The target was CutA1, a divalent ion tolerance protein from Actinomycetes.

Target sequence: MGGQPDVCEIAITAPSVQWMDDFVRELIAEKLVAAVHLFEPVRSIYRWNGVVREEVEIRAAFHTRASLAPHVLERLHATHPFQVPGMVVLPIEGGNPDYLAWIYSETQGSD

Starting antibody Fv, with heavy (HC) and light (LC) chains each numbered sequentially: VH: QITLKESGPTLVKPTQTLTLTCTVSGFSLTSYSVHWIRQPPGKALEWLGVIYGLGNKKYNAAFMSRLTITKDNSKNQVVLTMNNMDPVDTATYYCARINYDFGSLAYWGQGTLVTVSS VL: DIQMTQSPSSLSASVGDRVTITCKASQDIYIALAWYQQKPGKAPKLLIYDATSRETGVPDRFSGSGYGTDFTFTISSLQPEDIATYFCQQRGTSRPTFGQGTKLEIK

Predicted structure:
């Protein structure tokens, strides 16, 4: 069953708690995502322009329909404080059926 | 080529409703948001609101009570409706779209001047 | 809302001069700043995005710098066709706001 699952987890990082809080609340209110898990600040270590950098970032995990991921990306690019925002989409192969159905009920495109 | 073009009346009387249409080409309204911005003569630009590809809307709180943005995806049209116009609403009205890769407003219509006068 | 304070409000310079315009944001917007050129009767034209990146087709004489709250726009050698109003715009929140503009004239 490895294909295009109907639901996904989207992982996003950003440098600002305020930015992330605003982003999260807007996406939930507009039913672009069903739920968000906010993490304690993380150390982000990466190479940029040939230099290893270390930053503190805020990580959030979003649960939504796979079809909404492009719309989340558009919103991310519109306001994200970094030039190359960290966003990855992780397909959900399965889980609690009641939870996965709840993701649909709380997101746009109610089929 | 990505284009946006505003059309509608250039003169409106106080208290009347303004309706402007933005006709787009070169992209799908189901995939991209369209913003409305205005510029009073000699003053800074003011963001009015946005309609997203899925039809969600966000408005500047200062205009929220009298502003509506709608669209018809099949006609490539985005419509701004602003009720209860006042002379202070005299401005050039623009529709615009972001560049998807960096999020700044890169594509602008030519603008339409709307004068509100009795 | 994020207030954008731009200075100077107007500027006169000679062809060949280096011109500098500044914008200050009322809160940290990281790199989320753009610079526009607007000629009379025309729509704004994007010159610089993400504080420092030149849009396609924009001449090398235009540049931007800054991070956080303090941003600078520079024309390294002013040309006659650069007469316009220049303004900044922040995109660090879902409600974009604009600087009031700097009217640039040739002496």
């Amino acid at each position: 069953m490895g294909g295009q699952p109907d639901v996904c987890e989207i992982a996003i990082t950003a440098p600002s708690v305020q930015w992330m809080d605003d982003f999260v609340r807007e996406l939930i209110a507009e039913k672009l995502v069903a739920a968000v898990h906010l993490f304690e600040p993380v150390r982000s270590i990466y190479r940029w322009n040939g230099v290893v950098r270390e930053e503190v970032e805020i990580r959030a995990a979003f649960h939504t329909r796979a079809s909404l991921a492009p719309h989340v990306l558009e919103r991310l690019h519109a306001t994200h404080p970094f030039q190359v925002p960290g966003m990855v989409v992780l397909p959900i192969e399965g889980g609690n059926p009641d939870y996965l159905a709840w993701i649909y009920s709380e997101t746009q495109g109610s089929d | 080529q990505i284009t946006l073009k505003e059309s509608g009346p250039t003169l409106v009387k106080p208290t009347q409703t303004l309706t402007l249409t933005c006709t787009v080409s070169g992209f799908s309204l189901t995939s991209y948001s369209v913003h409305w911005i205005r510029q009073p003569p000699g003053k800074a630009l003011e963001w009015l609101g946005v309609i997203y590809g899925l039809g969600n809307k966000k408005y500047n709180a200062a205009f929220m009570s009298r502003l509506t943005i709608t669209k018809d995806n099949s006609k490539n049209q985005v419509v701004l409706t602003m009720n209860n116009m006042d002379p202070v609403d005299t401005a050039t009205y623009y529709c615009a779209r972001i560049n998807y890769d960096f999020g700044s407003l890169a594509y602008w219509g030519q603008g339409t001047l709307v004068t509100v006068s009795s | 809302d994020i207030q954008m304070t731009q200075s100077p409000s107007s500027l006169s310079a000679s062809v060949g001069d280096r011109v500098t315009i500044t914008c200050k944001a009322s809160q940290d917007i990281y790199i989320a700043l753009a610079w526009y050129q607007q000629k009379p009767g025309k729509a704004p034209k994007l010159l610089i995005y993400d504080a420092t990146s030149r849009e396609t087709g924009v001449p090398d004489r235009f540049s931007g710098s800054g991070y956080g709250t303090d941003f600078t726009f520079t024309i390294s050698s002013l040309q006659p066709e650069d007469i316009a109003t220049y303004f900044c715009q922040q995109r660090g929140t879902s409600r974009p706001t604009f600087g009031q503009g700097t009217k640039l004239e040739i002496k």

All structures and binding outcomes described here were computed, and none was measured.

## Round 1

HC F102H, in CDR-H3, scored below the starting design, which remained the baseline. The phenylalanine had only grazed target His77, yet the histidine variant could not be placed reliably on the target. So marginal a contact did not explain the decline.

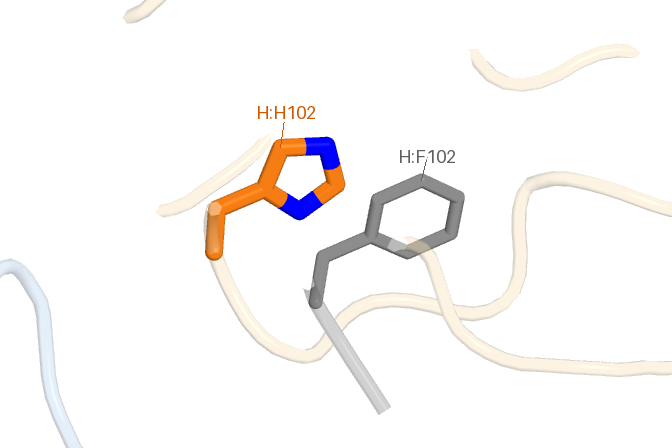
HC F102H, with no target residue near enough to draw; close-ups show old side chains in gray, new ones in orange and target residues in blue. Throughout, dashed lines are the polar contacts of just the one model drawn; some don't hold up in repeat predictions, and the text doesn't count them.

## Round 2

Combining HC N56G with LC R91G sharply decreased predicted affinity. HC Asn56, in CDR-H2, had hydrogen-bonded to target Gln108 and the Glu30 backbone, and LC Arg91, in CDR-L3, to the backbone of target His77 and His80. Glycine has no side chain to make such bonds, and no dependable binding mode emerged. Both substitutions were dropped, their separate effects unresolved.

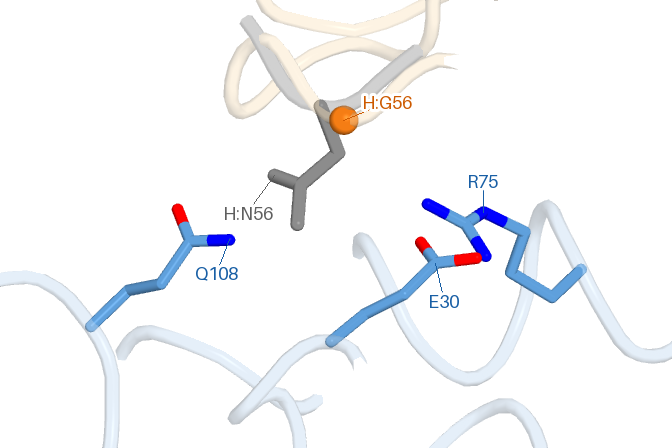
HC N56G, overlaid on the baseline pose, with target Glu30, Arg75 and Gln108.

## Round 3

With HC Y32L, in CDR-H1, the modelled interface improved. Leucine packed against target Glu74, which the tyrosine had scarcely reached, suggesting that the smaller, branched side chain fitted better against this helix. HC Asn56 lost its hydrogen bond to the target Glu30 backbone, but the variant became the baseline.

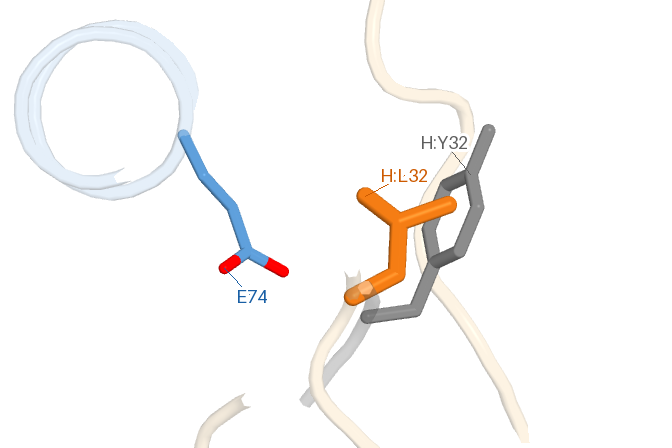
HC Y32L beside target Glu74.

## Round 4

HC K58R together with HC F102S made predicted binding much weaker. HC Lys58, in CDR-H2, had formed salt bridges with target Glu26 and Glu30, whereas HC Phe102 had only brushed target His77. Although arginine preserved the positive charge, the variant's placement was uncertain. Either substitution could have been responsible, and neither was kept.

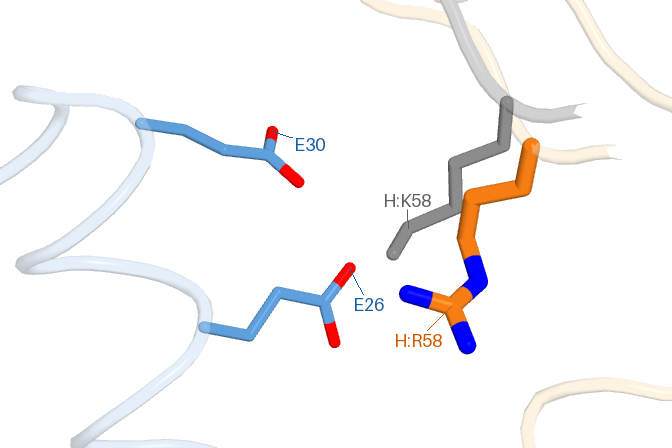
HC K58R with target Glu26 and Glu30.

## Round 5

HC Y52Q, in CDR-H2, was predicted to diminish binding greatly. The tyrosine had rested against target Arg75, and the glutamine variant yielded no reliable complex. An aromatic ring probably offered the arginine a broad surface that a flexible amide could not replace. Tyrosine was retained.

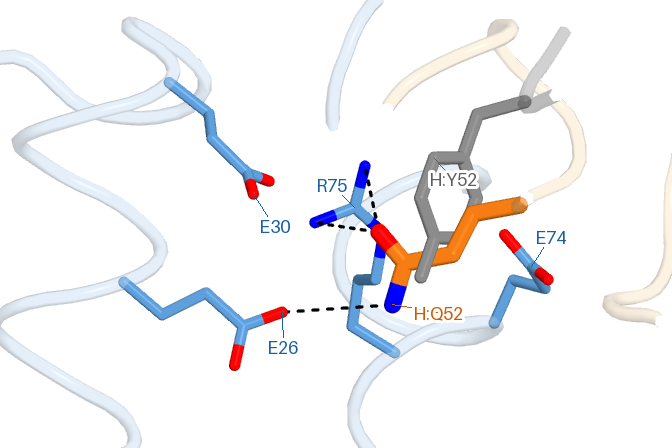
HC Y52Q among target Glu26, Glu30, Glu74 and Arg75.

## Round 6

The neighbouring substitution HC G53Y scored far below the baseline and was discarded. Glycine had made glancing contact with target His71, and with tyrosine the binding mode was undefined. The loop may have lacked room for a ring or needed a backbone shape that glycine readily adopts.

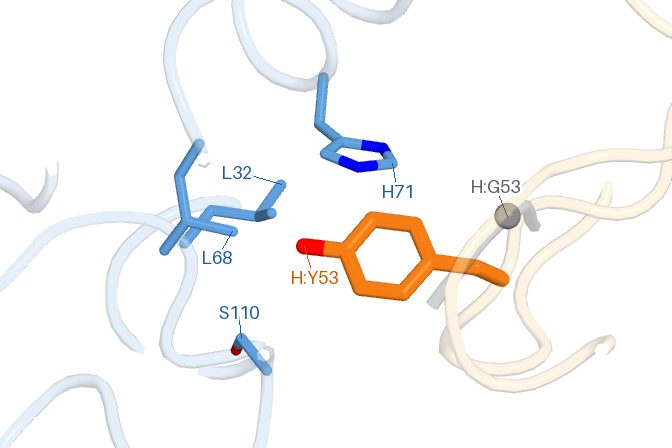
HC G53Y with target Leu32, Leu68, His71 and Ser110.

## Round 7

HC F102L left predicted affinity essentially unchanged and was not adopted. Phenylalanine's faint contact with target His77 gave way to no persistent contact. HC Tyr100 gained packing against target His77 but lost hydrogen bonds to that residue and to Pro70. Since leucine was tolerated where histidine was not, hydrophobicity seemed to matter more than aromaticity here.

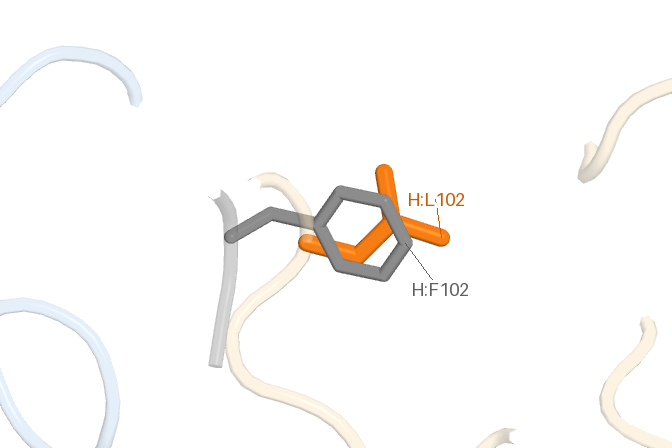
HC F102L, with no target residue close enough to show.

## Round 8

The modelled interface deteriorated severely with LC R91I. In the baseline, the arginine hydrogen-bonded to the backbone of target His77, Ala78 and His80 and packed against Ala78. Isoleucine's side chain cannot donate hydrogen bonds, a likely reason that no convincing complex was found. Arginine stayed in place.

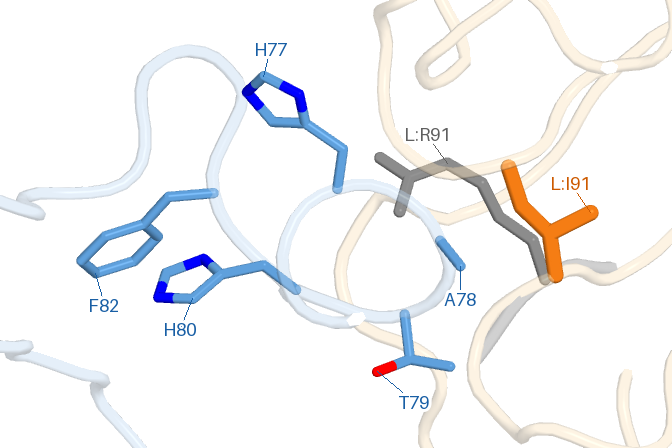
LC R91I, overlaid on the baseline pose, with target His77, Ala78, Thr79, His80 and Phe82.

## Round 9

LC G92F, in CDR-L3, greatly increased predicted affinity. Glycine had merely skirted target Trp19 and Thr79, whereas phenylalanine packed against Trp19 and Pro81. The ring apparently covered a nonpolar patch that had been left mostly unused. HC Ile98 also gained packing against target Ala78, and the substitution was carried forward.

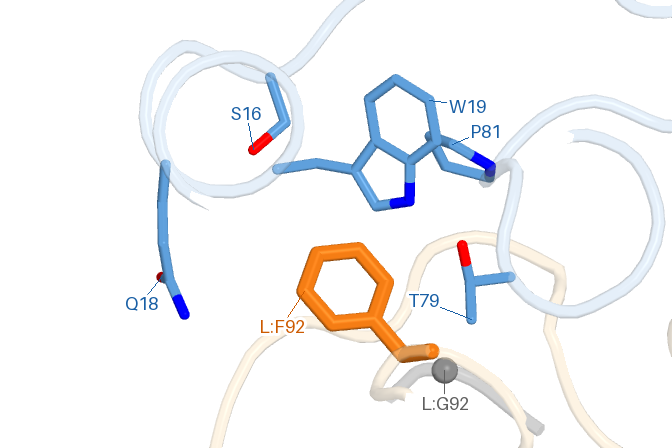
LC G92F with target Ser16, Gln18, Trp19, Thr79 and Pro81.

## Round 10

Predicted binding was far weaker with LC R91L, which was rejected. The arginine had hydrogen-bonded to the backbone of target His77 and His80, and the leucine variant could not be positioned with confidence. As with isoleucine, nonpolar bulk appeared to be a poor replacement for those bonds.

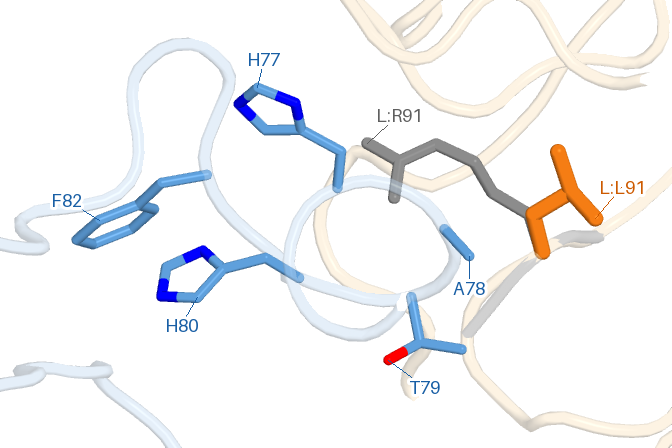
LC R91L, superimposed on the baseline pose, near target His77 to His80 and Phe82.

## Round 11

HC I98P, in CDR-H3, scored far below the baseline. Isoleucine's packing against target Ala78 was replaced by a faint contact with Glu74, and HC Leu32 lost its own packing against that glutamate. Proline's constrained backbone may have distorted the loop and its surroundings. The substitution was dropped.

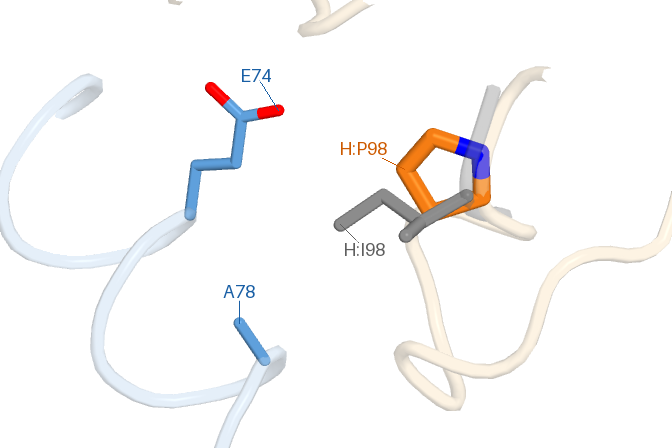
HC I98P with target Glu74 and Ala78.

## Round 12

HC S31T, in CDR-H1, scored about level with the baseline and was not carried forward. Serine and threonine both lightly touched target His71 and Glu74, so the extra methyl group seemed to add nothing at this peripheral position.

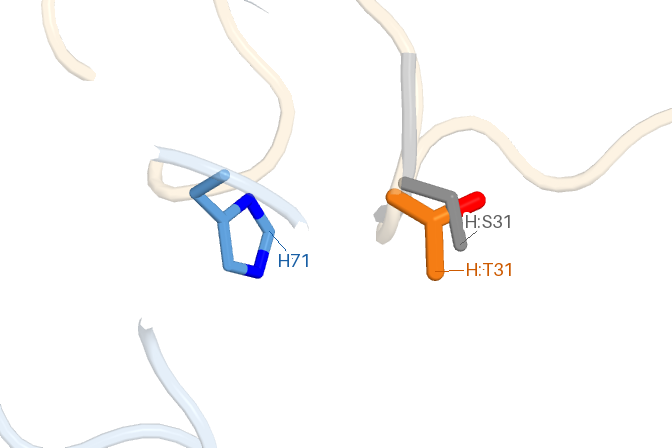
HC S31T beside target His71.

## Round 13

Pairing HC N56Y with LC S94D was predicted to diminish binding substantially. HC Asn56 had packed against target Glu30 and hydrogen-bonded to Gln108, while LC Ser94, in CDR-L3, had grazed target Glu26 and Thr79. The variant had no well-defined binding mode and was discarded. Crowding by tyrosine or repulsion between aspartate and target Glu26 was plausible, but neither was tested alone.

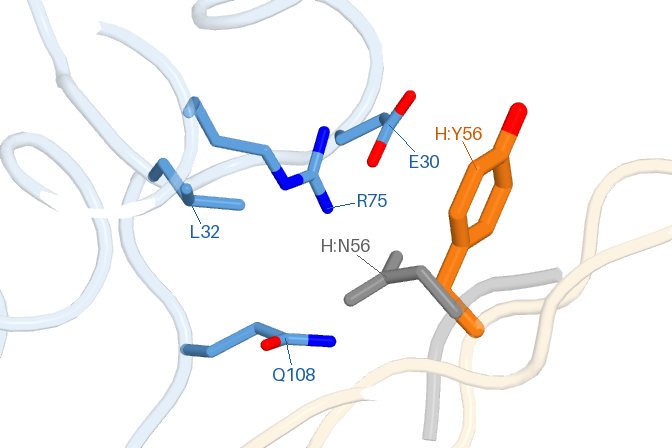
HC N56Y, overlaid on the baseline pose, with target Glu30, Leu32, Arg75 and Gln108.

## Round 14

Predicted affinity held steady with LC D50L, in CDR-L2. Leucine packed against target Gln83 as aspartate had, suggesting that the charge was dispensable. LC Arg91 exchanged its hydrogen bond to the target His77 backbone for one to Thr79 and gained some packing, while LC Ile31 lost packing against target Pro81. The baseline was retained.

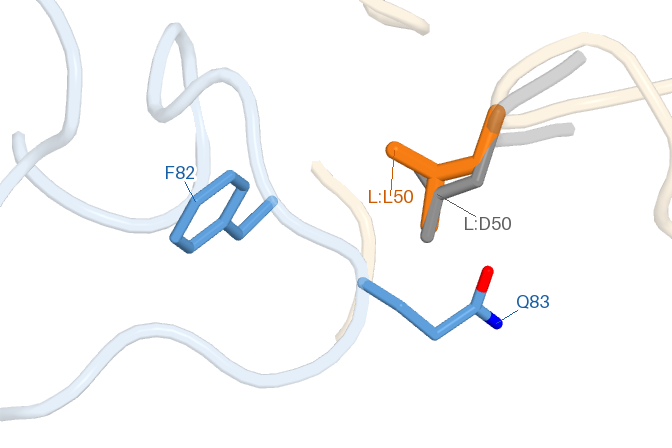
LC D50L with target Phe82 and Gln83.

## Round 15

With HC I98K and LC Y30L together, the modelled interface deteriorated markedly, and neither was kept. Lysine preserved the packing against target Ala78 and added a hydrogen bond to its backbone. In CDR-L1, leucine kept the tyrosine's contacts with target Pro15 and Pro81 but lost Ser16. Among other shifts, HC Leu54 lost packing against target Leu68, and LC Asp50 against target Gln83. The decline could not be assigned to either substitution.

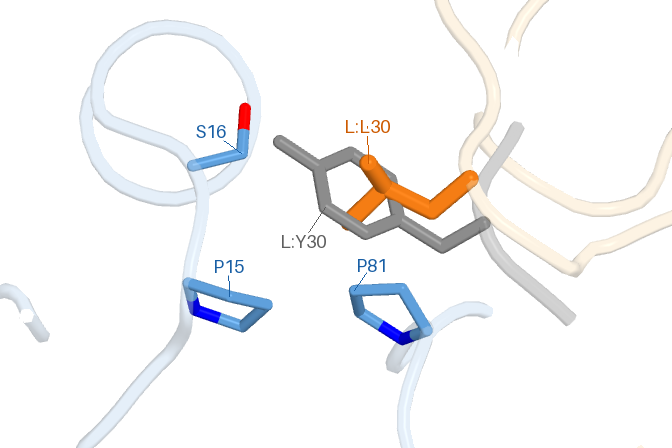
LC Y30L with target Pro15, Ser16 and Pro81.

## Round 16

LC R91Y caused a large decrease in predicted affinity and was rejected. No reliable complex was modelled once the arginine bonding to the target His77 and His80 backbone was replaced. Tyrosine's lone hydroxyl presumably could not mimic a charged guanidinium group, which can engage several carbonyls at once.

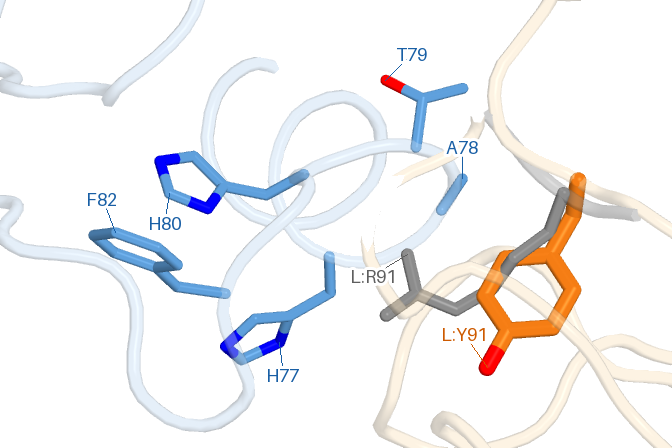
LC R91Y, laid onto the baseline pose, near target His77 to His80 and Phe82.

## Round 17

LC Y30D made predicted binding much weaker, so tyrosine was kept. The ring had spanned target Pro15, Ser16 and Pro81, whereas aspartate packed only against Pro81. LC Ile31 also lost packing against target Phe82, although LC Arg91 gained a hydrogen bond to the target Ala78 backbone. A short, charged side chain seemed ill suited to this proline-lined surface.

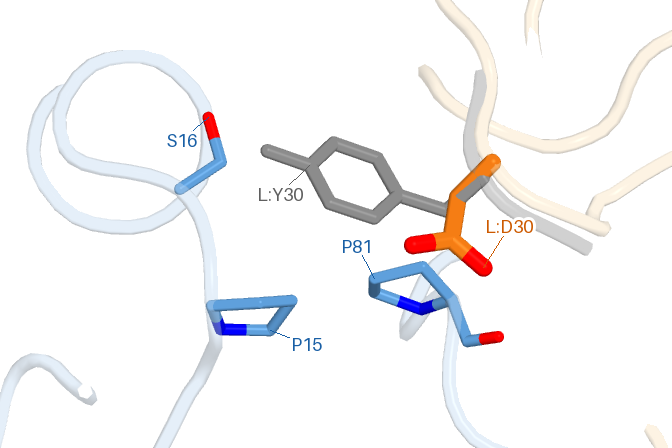
LC Y30D beside target Pro15, Ser16 and Pro81.

## Round 18

HC I98R and HC L105F, both in CDR-H3, were together predicted to boost binding and were adopted. Arginine kept isoleucine's packing against target Ala78 and added a hydrogen bond to its backbone, while neither residue at HC position 105 made lasting contact with the target. HC Leu54, HC Tyr100 and LC Asp50 lost interactions with target Leu68, His77 and Gln83, respectively. Lysine had made the same Ala78 contacts in round 15, so the new bond alone did not explain the gain, and neither substitution could be credited individually.

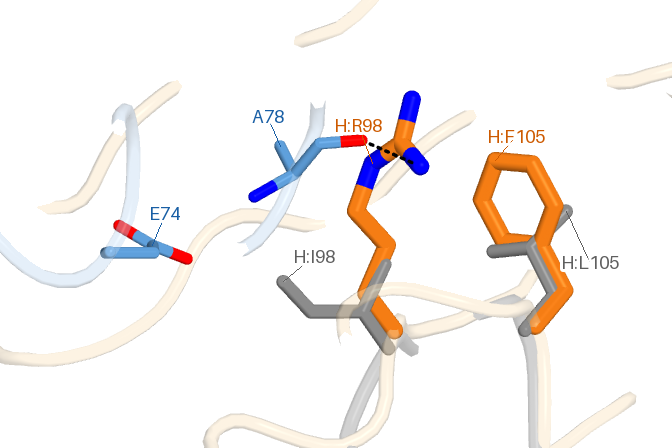
HC I98R and HC L105F with target Glu74 and Ala78.

## Final design and target preferences

The best design carried HC Y32L, HC I98R, HC L105F and LC G92F. Its interface was modelled with confidence, and its predicted binding was far stronger than that of the starting design.

Final sequence: VH: QITLKESGPTLVKPTQTLTLTCTVSGFSLTSLSVHWIRQPPGKALEWLGVIYGLGNKKYNAAFMSRLTITKDNSKNQVVLTMNNMDPVDTATYYCARRNYDFGSFAYWGQGTLVTVSS VL: DIQMTQSPSSLSASVGDRVTITCKASQDIYIALAWYQQKPGKAPKLLIYDATSRETGVPDRFSGSGYGTDFTFTISSLQPEDIATYFCQQRFTSRPTFGQGTKLEIK

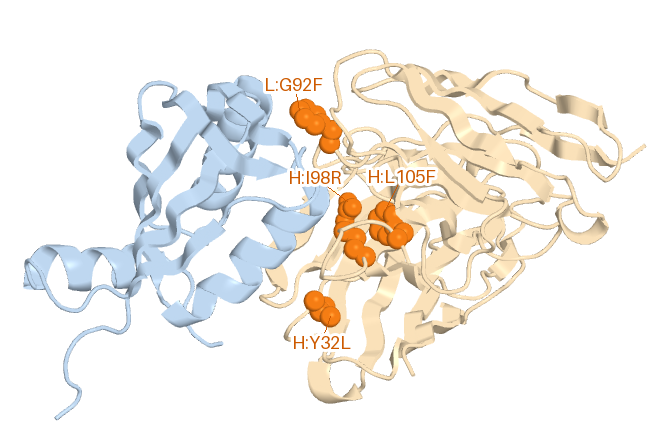
The final complex, with the target in pale blue, the binder in pale orange and side chains that differ from the start as orange spheres.

The predictions favored hydrogen-bond donors facing the target backbone from His77 to His80, above all LC Arg91, for which no tested replacement sufficed. HC Arg98 joined it there, though its benefit was seen only alongside HC Phe105. Aromatic rings were favored at LC 92 against target Trp19 and Pro81, at LC 30 against target Pro15, Ser16 and Pro81, and at HC 52 against target Arg75. Beside target Glu74, which also hydrogen-bonded to HC Ser33, leucine was preferred to tyrosine at HC 32. HC Asn56 and HC Lys58 supplied polar partners for target Glu26, Glu30 and Gln108, although the paired substitutions left their individual importance unproven.

The predictions disfavored bulk at HC 53, proline at HC 98, polar residues in place of the HC 52 and LC 30 tyrosines, and probably loss of hydrophobicity at HC 102. The substitutions tried at HC 31 and LC 50 made little difference.